# A nanobody against an ABM domain-containing protein

The surface this nanobody covers runs from a helical stretch of the target, through a loop with two adjacent prolines, to a neighbouring strand. It offers nonpolar patches, acidic side chains and exposed backbone. The target is an ABM domain-containing protein from Actinomycetota, possibly just one domain of it.

Target sequence: MAGFVQIIEMKTSRYDEVDKLTDEWRAQTQGRRATGRAMVTKDRDTPNTYVVVVEFPSHEAAMKNNDLPETAQFAEQMAKLCDAPPTFRNLDLEKVESD

Starting nanobody: QVQLVESGGGLVQAGGSLRLSCAASGRFFSLYAIGWFRQAPGKEREIVGAIGRGDRGTYYADSVRGRVTISRDYAQNTVYLQMNSLKPEDTAVYYCAAQFGIGNTGIYKEEKYKYWGQGTQVTVSS

Modelled complex:
């Protein structure tokens, strides 16, 4: 199976509250989510804009995580803290290059 | 936190058409998948069809295949169920429902729908 990446873009002045929700979600789902590395970034050029890159071993693993009730609740609560609709990108990994 | 109100139900002759509306209030309407369900007297509630987040994908139950269309109007925060060639067996209370989630898998699964309207009666006479 090819690797999979989900990208989440949020525009929020309340990122500290989003971070707390993320911690709660991680605690609630320990051992049941198939997430790999997650990287949280803040856009240097656009205020209050965060991009989260979440790695999964496969599309199937990502869909399984998405289907957890806790994940749907977390995503909805996170969206309410945003100033504009967050975006979700669901991407098949085509290539990894390393130096 | 989305509230849903159905309208457009009523009495219609067999072979006729009816358009139901589901008006939504709440933030970020585009991030919800919207489903239409129906429940006839003495029967279990069943899905009629659904439209995915951002209008990505639709689902229609076999019992209504070719006779219904779901569409979404973002300017009015409304989802429509257009029903044509109505039959007496289409008589039911029709509900709209919403689910929030990532991606558009499982838009046909009733258990994933957290927000429900009060229902609107559709009666199809012979």
């Amino acid at each position: 199976m090819a690797g999979f990446v989900q990208i989440i873009e949020m525009k929020t002045s309340r990122y500290d509250e989003v971070d707390k929700l993320t911690d709660e979600w991680r605690a609630q789902t320990q051992g049941r989510r198939a997430t790999g590395r997650a990287m949280v970034t803040k856009d240097r050029d656009t205020p209050n804009t965060y991009v989260v890159v979440v790695e999964f071993p496969s599309h199937e693993a990502a869909m399984k995580n998405n289907d957890l009730p806790e994940t749907a609740q977390f995503a909805e609560q996170m969206a309410k803290l945003c100033d504009a609709p967050p975006t979700f990108r669901n991407l098949d990994l085509e290539k990894v290059e390393s130096d | 936190q989305v509230q849903l109100v159905e309208s457009g139900g009523g009495l219609v002759q067999a072979g006729g058409s009816l358009r139901l509306s589901c008006a939504a209030s709440g933030r970020f309407f585009s991030l919800y998948a919207i489903g239409w369900f129906r429940q006839a007297p003495g029967k279990e509630r069943e899905i009629v069809g659904a439209i995915g987040r951002g209008d990505r994908g639709t689902y229609y139950a076999d019992s209504v295949r070719g006779r219904v269309t779901i569409s979404r109007d973002y300017a009015q925060n409304t989802v429509y169920l257009q029903m044509n060639s109505l039959k007496p067996e289409d008589t039911a209370v029709y509900y709209c429902a919403a689910q929030f989630g990532i991606g558009n898998t499982g838009i046909y699964k009733e258990e994933k729908y957290k927000y429900w309207g009060q229902g609107t009666q559709v009666t199809v006479s012979s």

All structures and changes in binding here are computed predictions, not measurements. Numbering is sequential along each chain, not by an antibody scheme. Each design puts two binder mutations into the best design so far, so neither mutation can be judged alone.

## The CDR1 and CDR3 contacts

Problem. In the binder's CDR1, R27 hydrogen-bonds to the backbone of target C82, and L31 rests on target P85 and P86. Where is the R27E, L31F design predicted to land relative to the start?

Solution. Far below it, with no reliable pose. Glutamate cannot donate arginine's hydrogen bond, and phenylalanine may crowd the prolines.

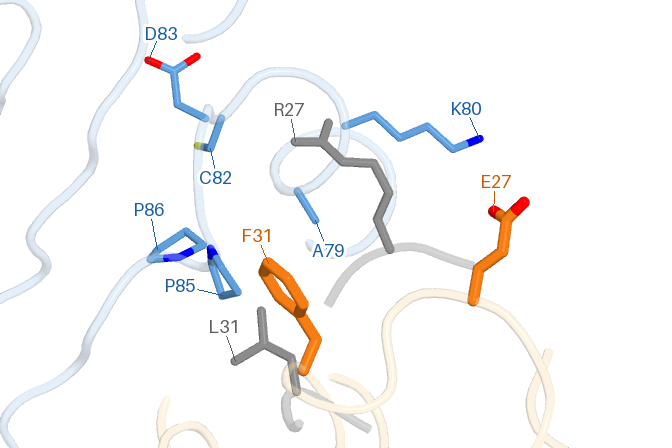
R27E and L31F near target C82, P85 and P86, with old side chains gray, new ones orange and target residues blue. Each close-up shows one of several predicted models, with close polar atoms joined by dashes; the text goes by what most predictions agree on, which may be fewer bonds.

Problem. In CDR3, I102 lies against target N66, A75 and F88, its backbone bonded to N66, while T105 touches target M63. Do I102R and T105H improve the modelled fit?

Solution. No, predicted binding is about unchanged, so the start stays. R102 leaves N66, keeps A75 and F88, and hydrogen-bonds to target Q6 and, through its backbone, to target N90. H105 still touches M63. Arginine's long stem may stand in for isoleucine.

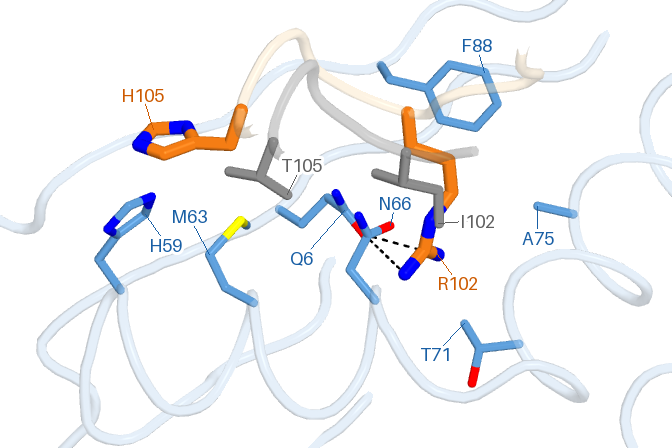
I102R and T105H beside target Q6, M63, N66, A75 and F88.

Problem. In CDR3, G103 only grazes target N90, while Y115 presses against target E76 and hydrogen-bonds to it. Characterise the predicted outcome of G103A with Y115W.

Solution. Binding is impaired, and no dependable pose emerges. Tryptophan lacks tyrosine's hydroxyl, and alanine may restrict the bend of the loop.

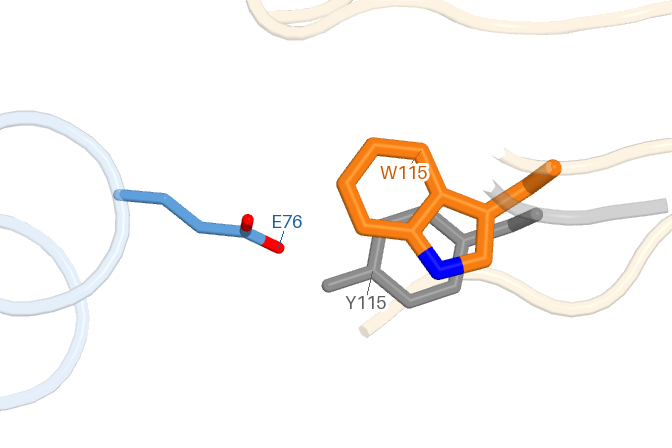
Y115W next to target E76.

Problem. Binder L31 covers the target's proline pair, and Y115 bonds to target E76. Where do predictions place L31Y with Y115G?

Solution. Far below the best design so far, with the pose unresolved. Glycine removes the side chain that meets E76, and a ring at position 31 may again be too bulky.

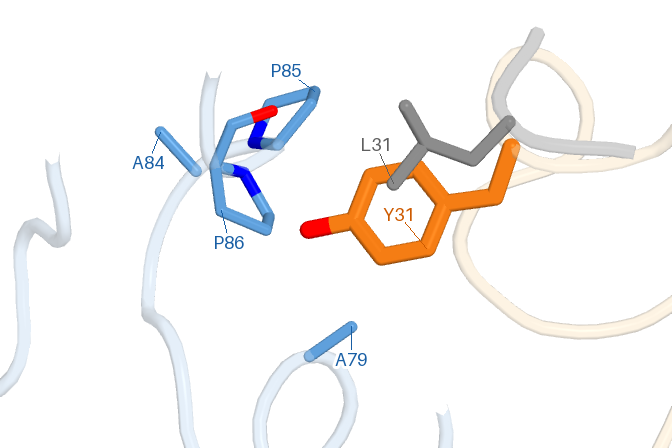
L31Y, laid onto the earlier design's pose, near target P85 and P86.

Problem. Y32 in CDR1 touches and hydrogen-bonds to target E76, and K112 in CDR3 forms a salt bridge with target D67. Are Y32W and K112R expected to improve complementarity?

Solution. No, predicted binding worsens sharply and the pose is uncertain. Arginine keeps the charge, so losing the tyrosine hydroxyl is the likelier cause, though that remains an inference.

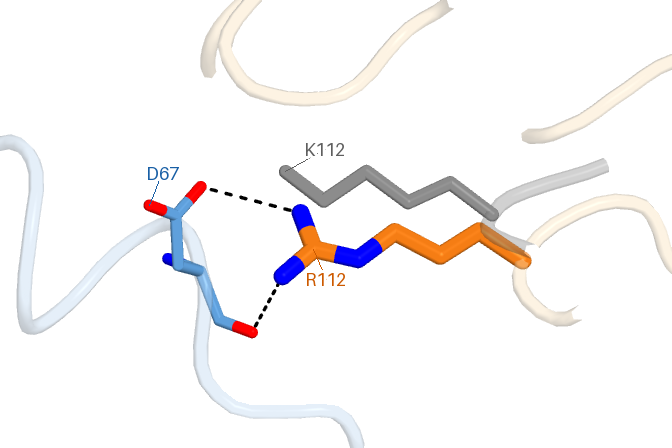
K112R beside target D67.

Problem. F100 in CDR3 lies across target A75, E76 and A79, and T105 meets target M63. How does F100W with T105I affect computed binding?

Solution. It is badly impaired, with no trustworthy pose. Small alanines let a ring sit close to the helix, and tryptophan may be too wide for this seat.

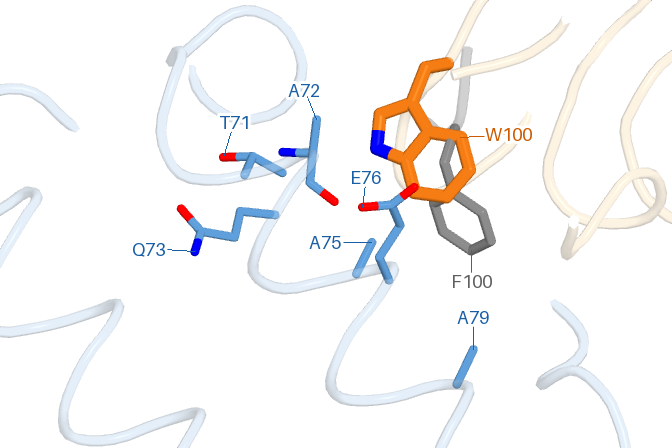
F100W against target A75, E76 and A79.

## Around the target's proline pair

Problem. Neither S30 in CDR1 nor G54 in CDR2 touches the target consistently. Where is S30E with G54R predicted to stand against the best design so far?

Solution. Above it, and both mutations are carried forward. E30 leans on target P85, and R54 hydrogen-bonds to the backbone of target P86. The longer side chains probably help by extending the interface without giving up an existing contact.

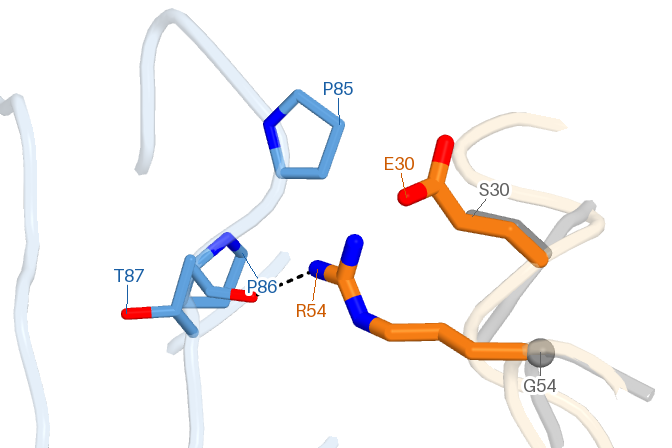
S30E and G54R near target P85, P86 and T87.

Problem. Binder I102 sits against target N66, A75 and F88, and T105 against target M63. Do I102F and T105M make a better modelled interface?

Solution. No, predicted binding worsens. F102 keeps those neighbours and adds target Q6, I8, T71 and F74, while M105 adds N66. The contacts do not explain the loss, a reminder that touching more need not mean fitting better.

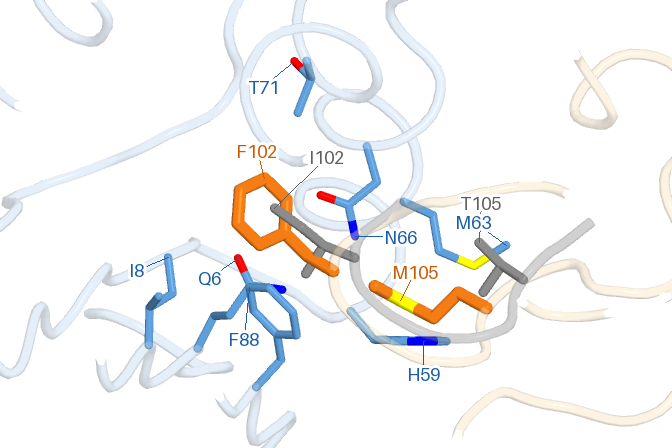
I102F and T105M among target Q6, I8, M63, N66, T71 and F88.

Problem. F28 in CDR1 nestles among target A79, A84, P85 and P86, while Q99 in CDR3 has no regular partner on the target. Characterise predicted binding after F28Y and Q99E.

Solution. It is severely impaired, and the model settles on no pose. The added hydroxyl may suit this nonpolar patch poorly, or the new charge may disturb CDR3.

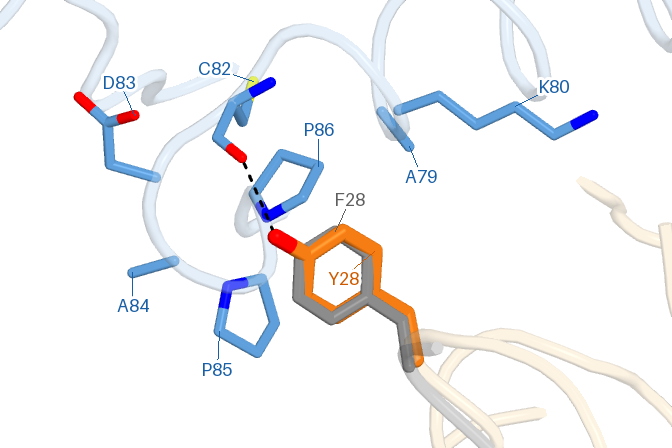
F28Y beside target A79, A84, P85 and P86.

Problem. Binder L31 rests on target P85 and P86, and G103 makes no lasting contact. Where does L31I with G103K land in the predictions?

Solution. Below the best design so far. I31 keeps only P86. K103 touches target M63 and N66 and forms a salt bridge with target D67, while binder T105 loses M63. Binder F28 gains target C82, and F100 gains target F88. These additions apparently do not repay the lost packing or glycine's flexibility.

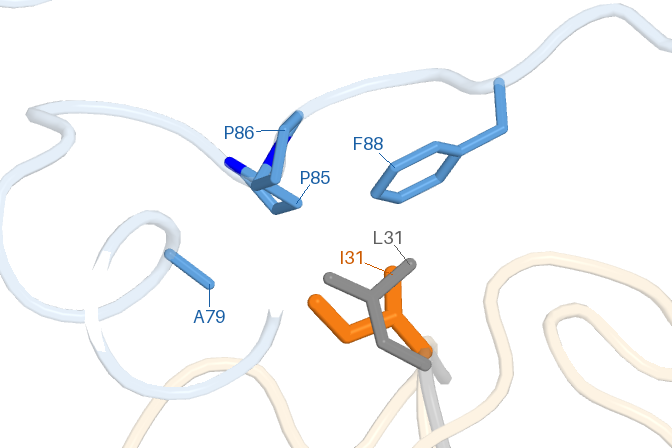
L31I near target P85, P86 and F88.

Problem. Binder L31 and T105 offer only packing, against the target's prolines and M63 respectively. Are L31N and T105H predicted to improve complementarity?

Solution. Yes, modelled binding improves, and this becomes the best design so far. N31 hydrogen-bonds to the backbone of target P86, and H105 keeps M63 while bonding to target D67. Elsewhere, binder F28 reaches target C82, F100 reaches target F88, and R53 bonds to the F88 backbone. Well-placed hydrogen bonds probably help, though H105 lacked its D67 bond when paired with I102R, so context matters.

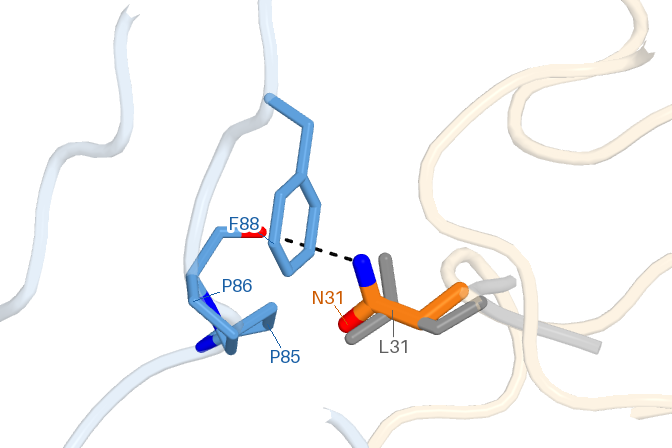
L31N near target P85, P86 and F88.

## The aromatic contacts

Problem. Binder F28 fits among target A79, C82, A84, P85 and P86, and K114 in CDR3 forms a salt bridge with target E76. What is the expected effect of F28Y with K114R?

Solution. Binding is heavily impaired. R114 keeps the bridge. Y28 bonds to the backbone of C82 and A84 but no longer packs against C82 or P86. Binder R27 loses its C82 bond, and Q1 picks up target K80. Both F28Y designs fare badly, suggesting that the hydroxyl upsets a snug fit.

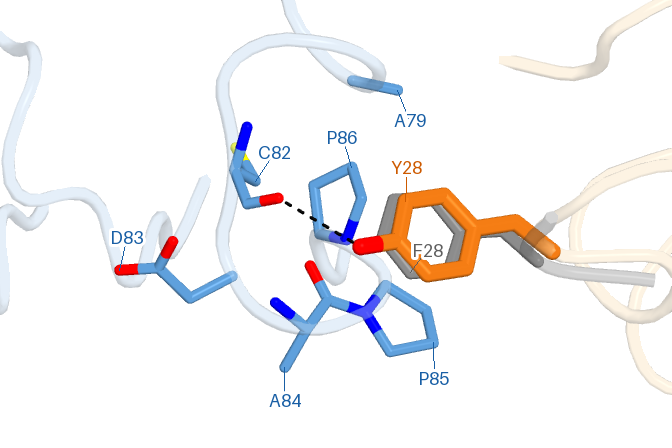
F28Y beside target A79, C82, A84, P85 and P86.

Problem. Binder F28 fills that same patch, while I102 now meets target N66, T71, A75 and F88, its backbone bonded to target N90. Where is F28P with I102F predicted to land?

Solution. Far below the best design so far, without a credible pose. Proline removes the aromatic ring and constrains CDR1, and phenylalanine may fit poorly at position 102.

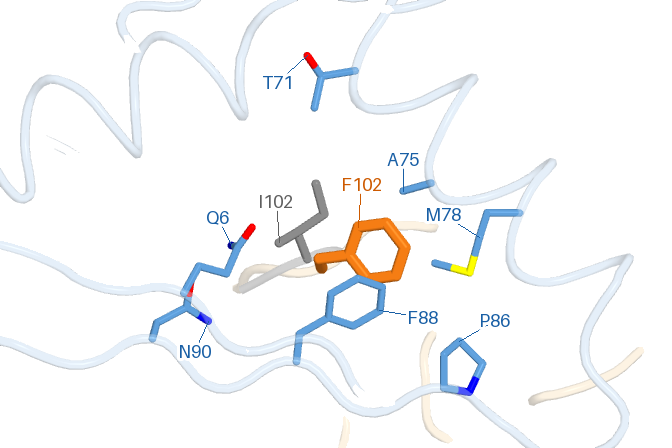
I102F, laid onto the earlier design's pose, near target T71, A75, F88 and N90.

Problem. Binder H105 touches target M63 and bonds to target D67, while Y115 touches and bonds to target E76. Do H105F and Y115H improve the computed fit?

Solution. No, predicted binding worsens. H115 preserves both interactions with E76. F105 lies against target H59 and M63 but cannot hydrogen-bond to D67, a plausible reason for the decline.

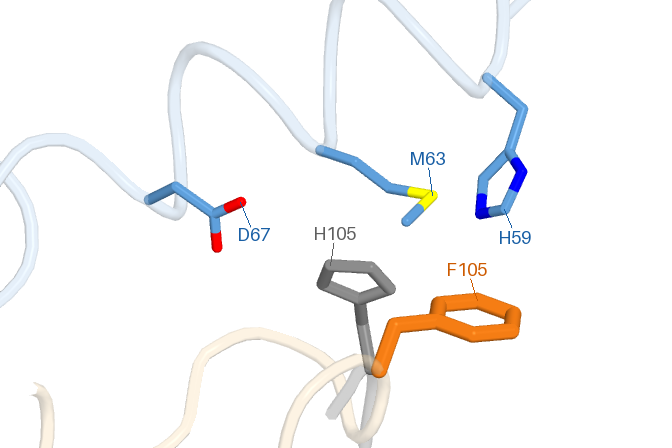
H105F near target H59, M63 and D67.

Problem. Binder Y32 hydrogen-bonds to target E76, and I102 lies between the target's helical surface and F88. Characterise the modelled outcome of Y32K with I102L.

Solution. Binding is greatly impaired, and no firm pose is found. Lysine complements E76 in charge but may not replace a well-positioned ring, and leucine branches differently from isoleucine.

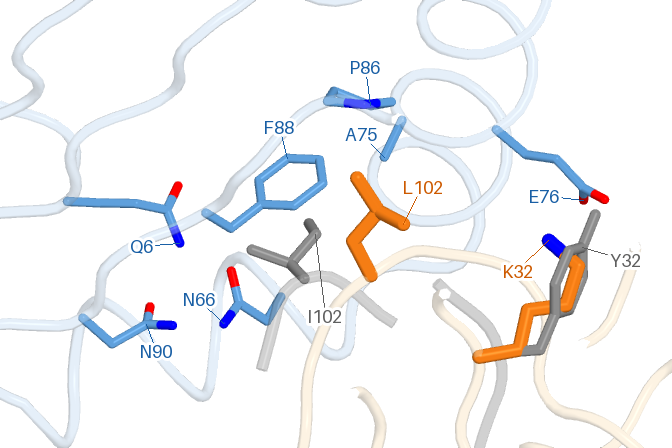
Y32K and I102L, laid onto the earlier design's pose, near target N66, A75, E76 and F88.

## CDR2 and its neighbouring loops

Problem. R53 in CDR2 leans on target F88 and bonds to its backbone, while Q99 has no steady contact with the target. Where do predictions put R53P with Q99Y?

Solution. Far above the best design so far, so both mutations are kept. Neither new residue touches the target consistently, so contacts cannot explain the gain. Proline may stiffen CDR2, or tyrosine may brace CDR3 from within.

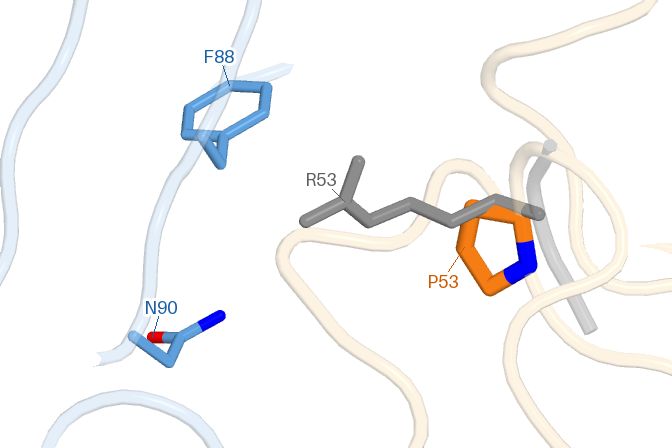
R53P near target F88 and N90.

Problem. Binder R27 bonds to the backbone of target C82, and F100 spans target A75, E76, A79 and F88. Are R27H and F100V expected to improve complementarity?

Solution. No, predicted binding falls steeply, with no convincing pose. Histidine may be too short to reach C82, and valine too small to cover the surface under the ring.

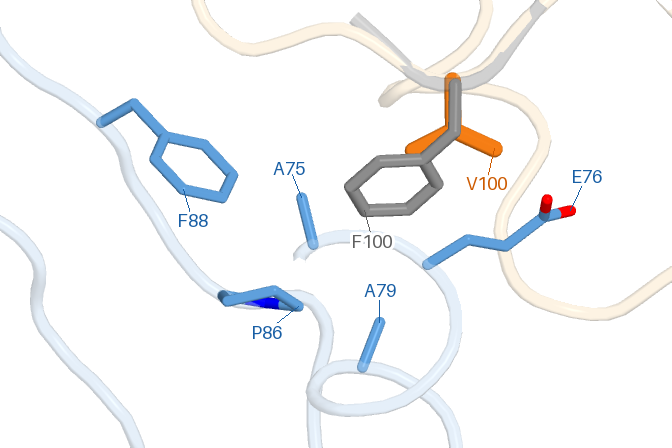
F100V, laid onto the earlier design's pose, near target A75, E76, A79 and F88.

Problem. Binder F28 occupies the patch from target A79 to P86, and K109 in CDR3 forms a salt bridge with target D67. Characterise the predicted result of F28N with K109R.

Solution. Binding is strongly impaired and the pose is in doubt. Arginine preserves the charge, so the likelier cause is a small polar amide replacing a nonpolar ring.

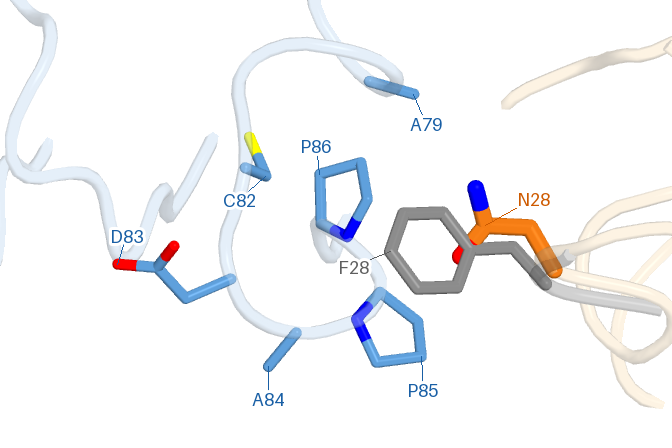
F28N, laid onto the earlier design's pose, near target A79, C82, A84, P85 and P86.

Problem. Binder N31 bonds to the backbone of target P86, and H105 touches target M63 and bonds to target D67. Where is N31L with H105S predicted to land?

Solution. Below the best design so far. L31 returns to packing against target P85 and P86, S105 keeps only M63, and binder F28 loses target C82. Both hydrogen bonds disappear, which supports their joint value without separating them.

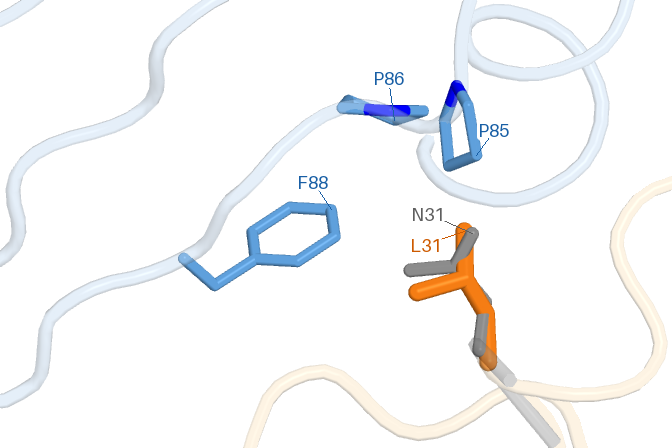
N31L near target P85, P86 and F88.

## What this surface asks of a binder

The best design overall carries S30E, L31N, R53P, G54R, Q99Y and T105H. It is predicted to bind far better than the start, with a confidently modelled interface.

Final nanobody: QVQLVESGGGLVQAGGSLRLSCAASGRFFENYAIGWFRQAPGKEREIVGAIGPRDRGTYYADSVRGRVTISRDYAQNTVYLQMNSLKPEDTAVYYCAAYFGIGNHGIYKEEKYKYWGQGTQVTVSS

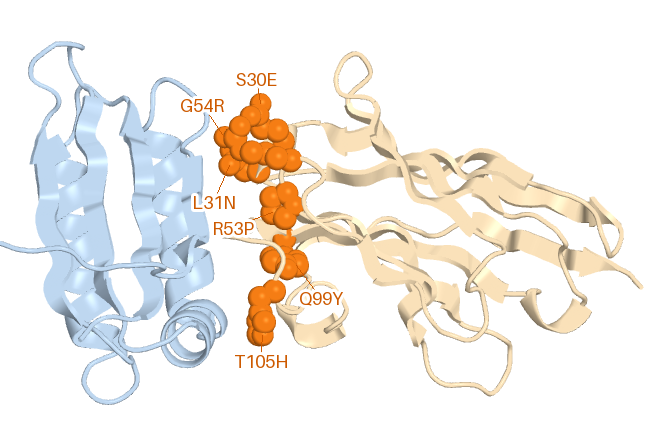
The whole final complex, with the target pale blue, the binder pale orange and side chains that differ from the start as orange spheres.

The predictions favor nonpolar side chains of closely matched size at the core: binder F28 against target A79 and the proline loop, F100 across target A75 to A79, and I102 against target F88, where arginine also appears tolerated.

Around that core, they favor hydrogen-bond donors. Binder R27, N31 and R54 meet the target backbone at C82 and P86, with E30 resting on P85. Binder Y32, Y115 and K114 engage target E76, while H105, K109 and K112 engage target D67. P53 and Y99 are favored as a pair, perhaps for shaping the loops.

Since mutations come in pairs, the cautions are provisional. The predictions argue against replacing F28, resizing F100, putting rings at position 31 or phenylalanine at 102, and giving up the hydrogen bonds to the target's acidic residues and exposed backbone.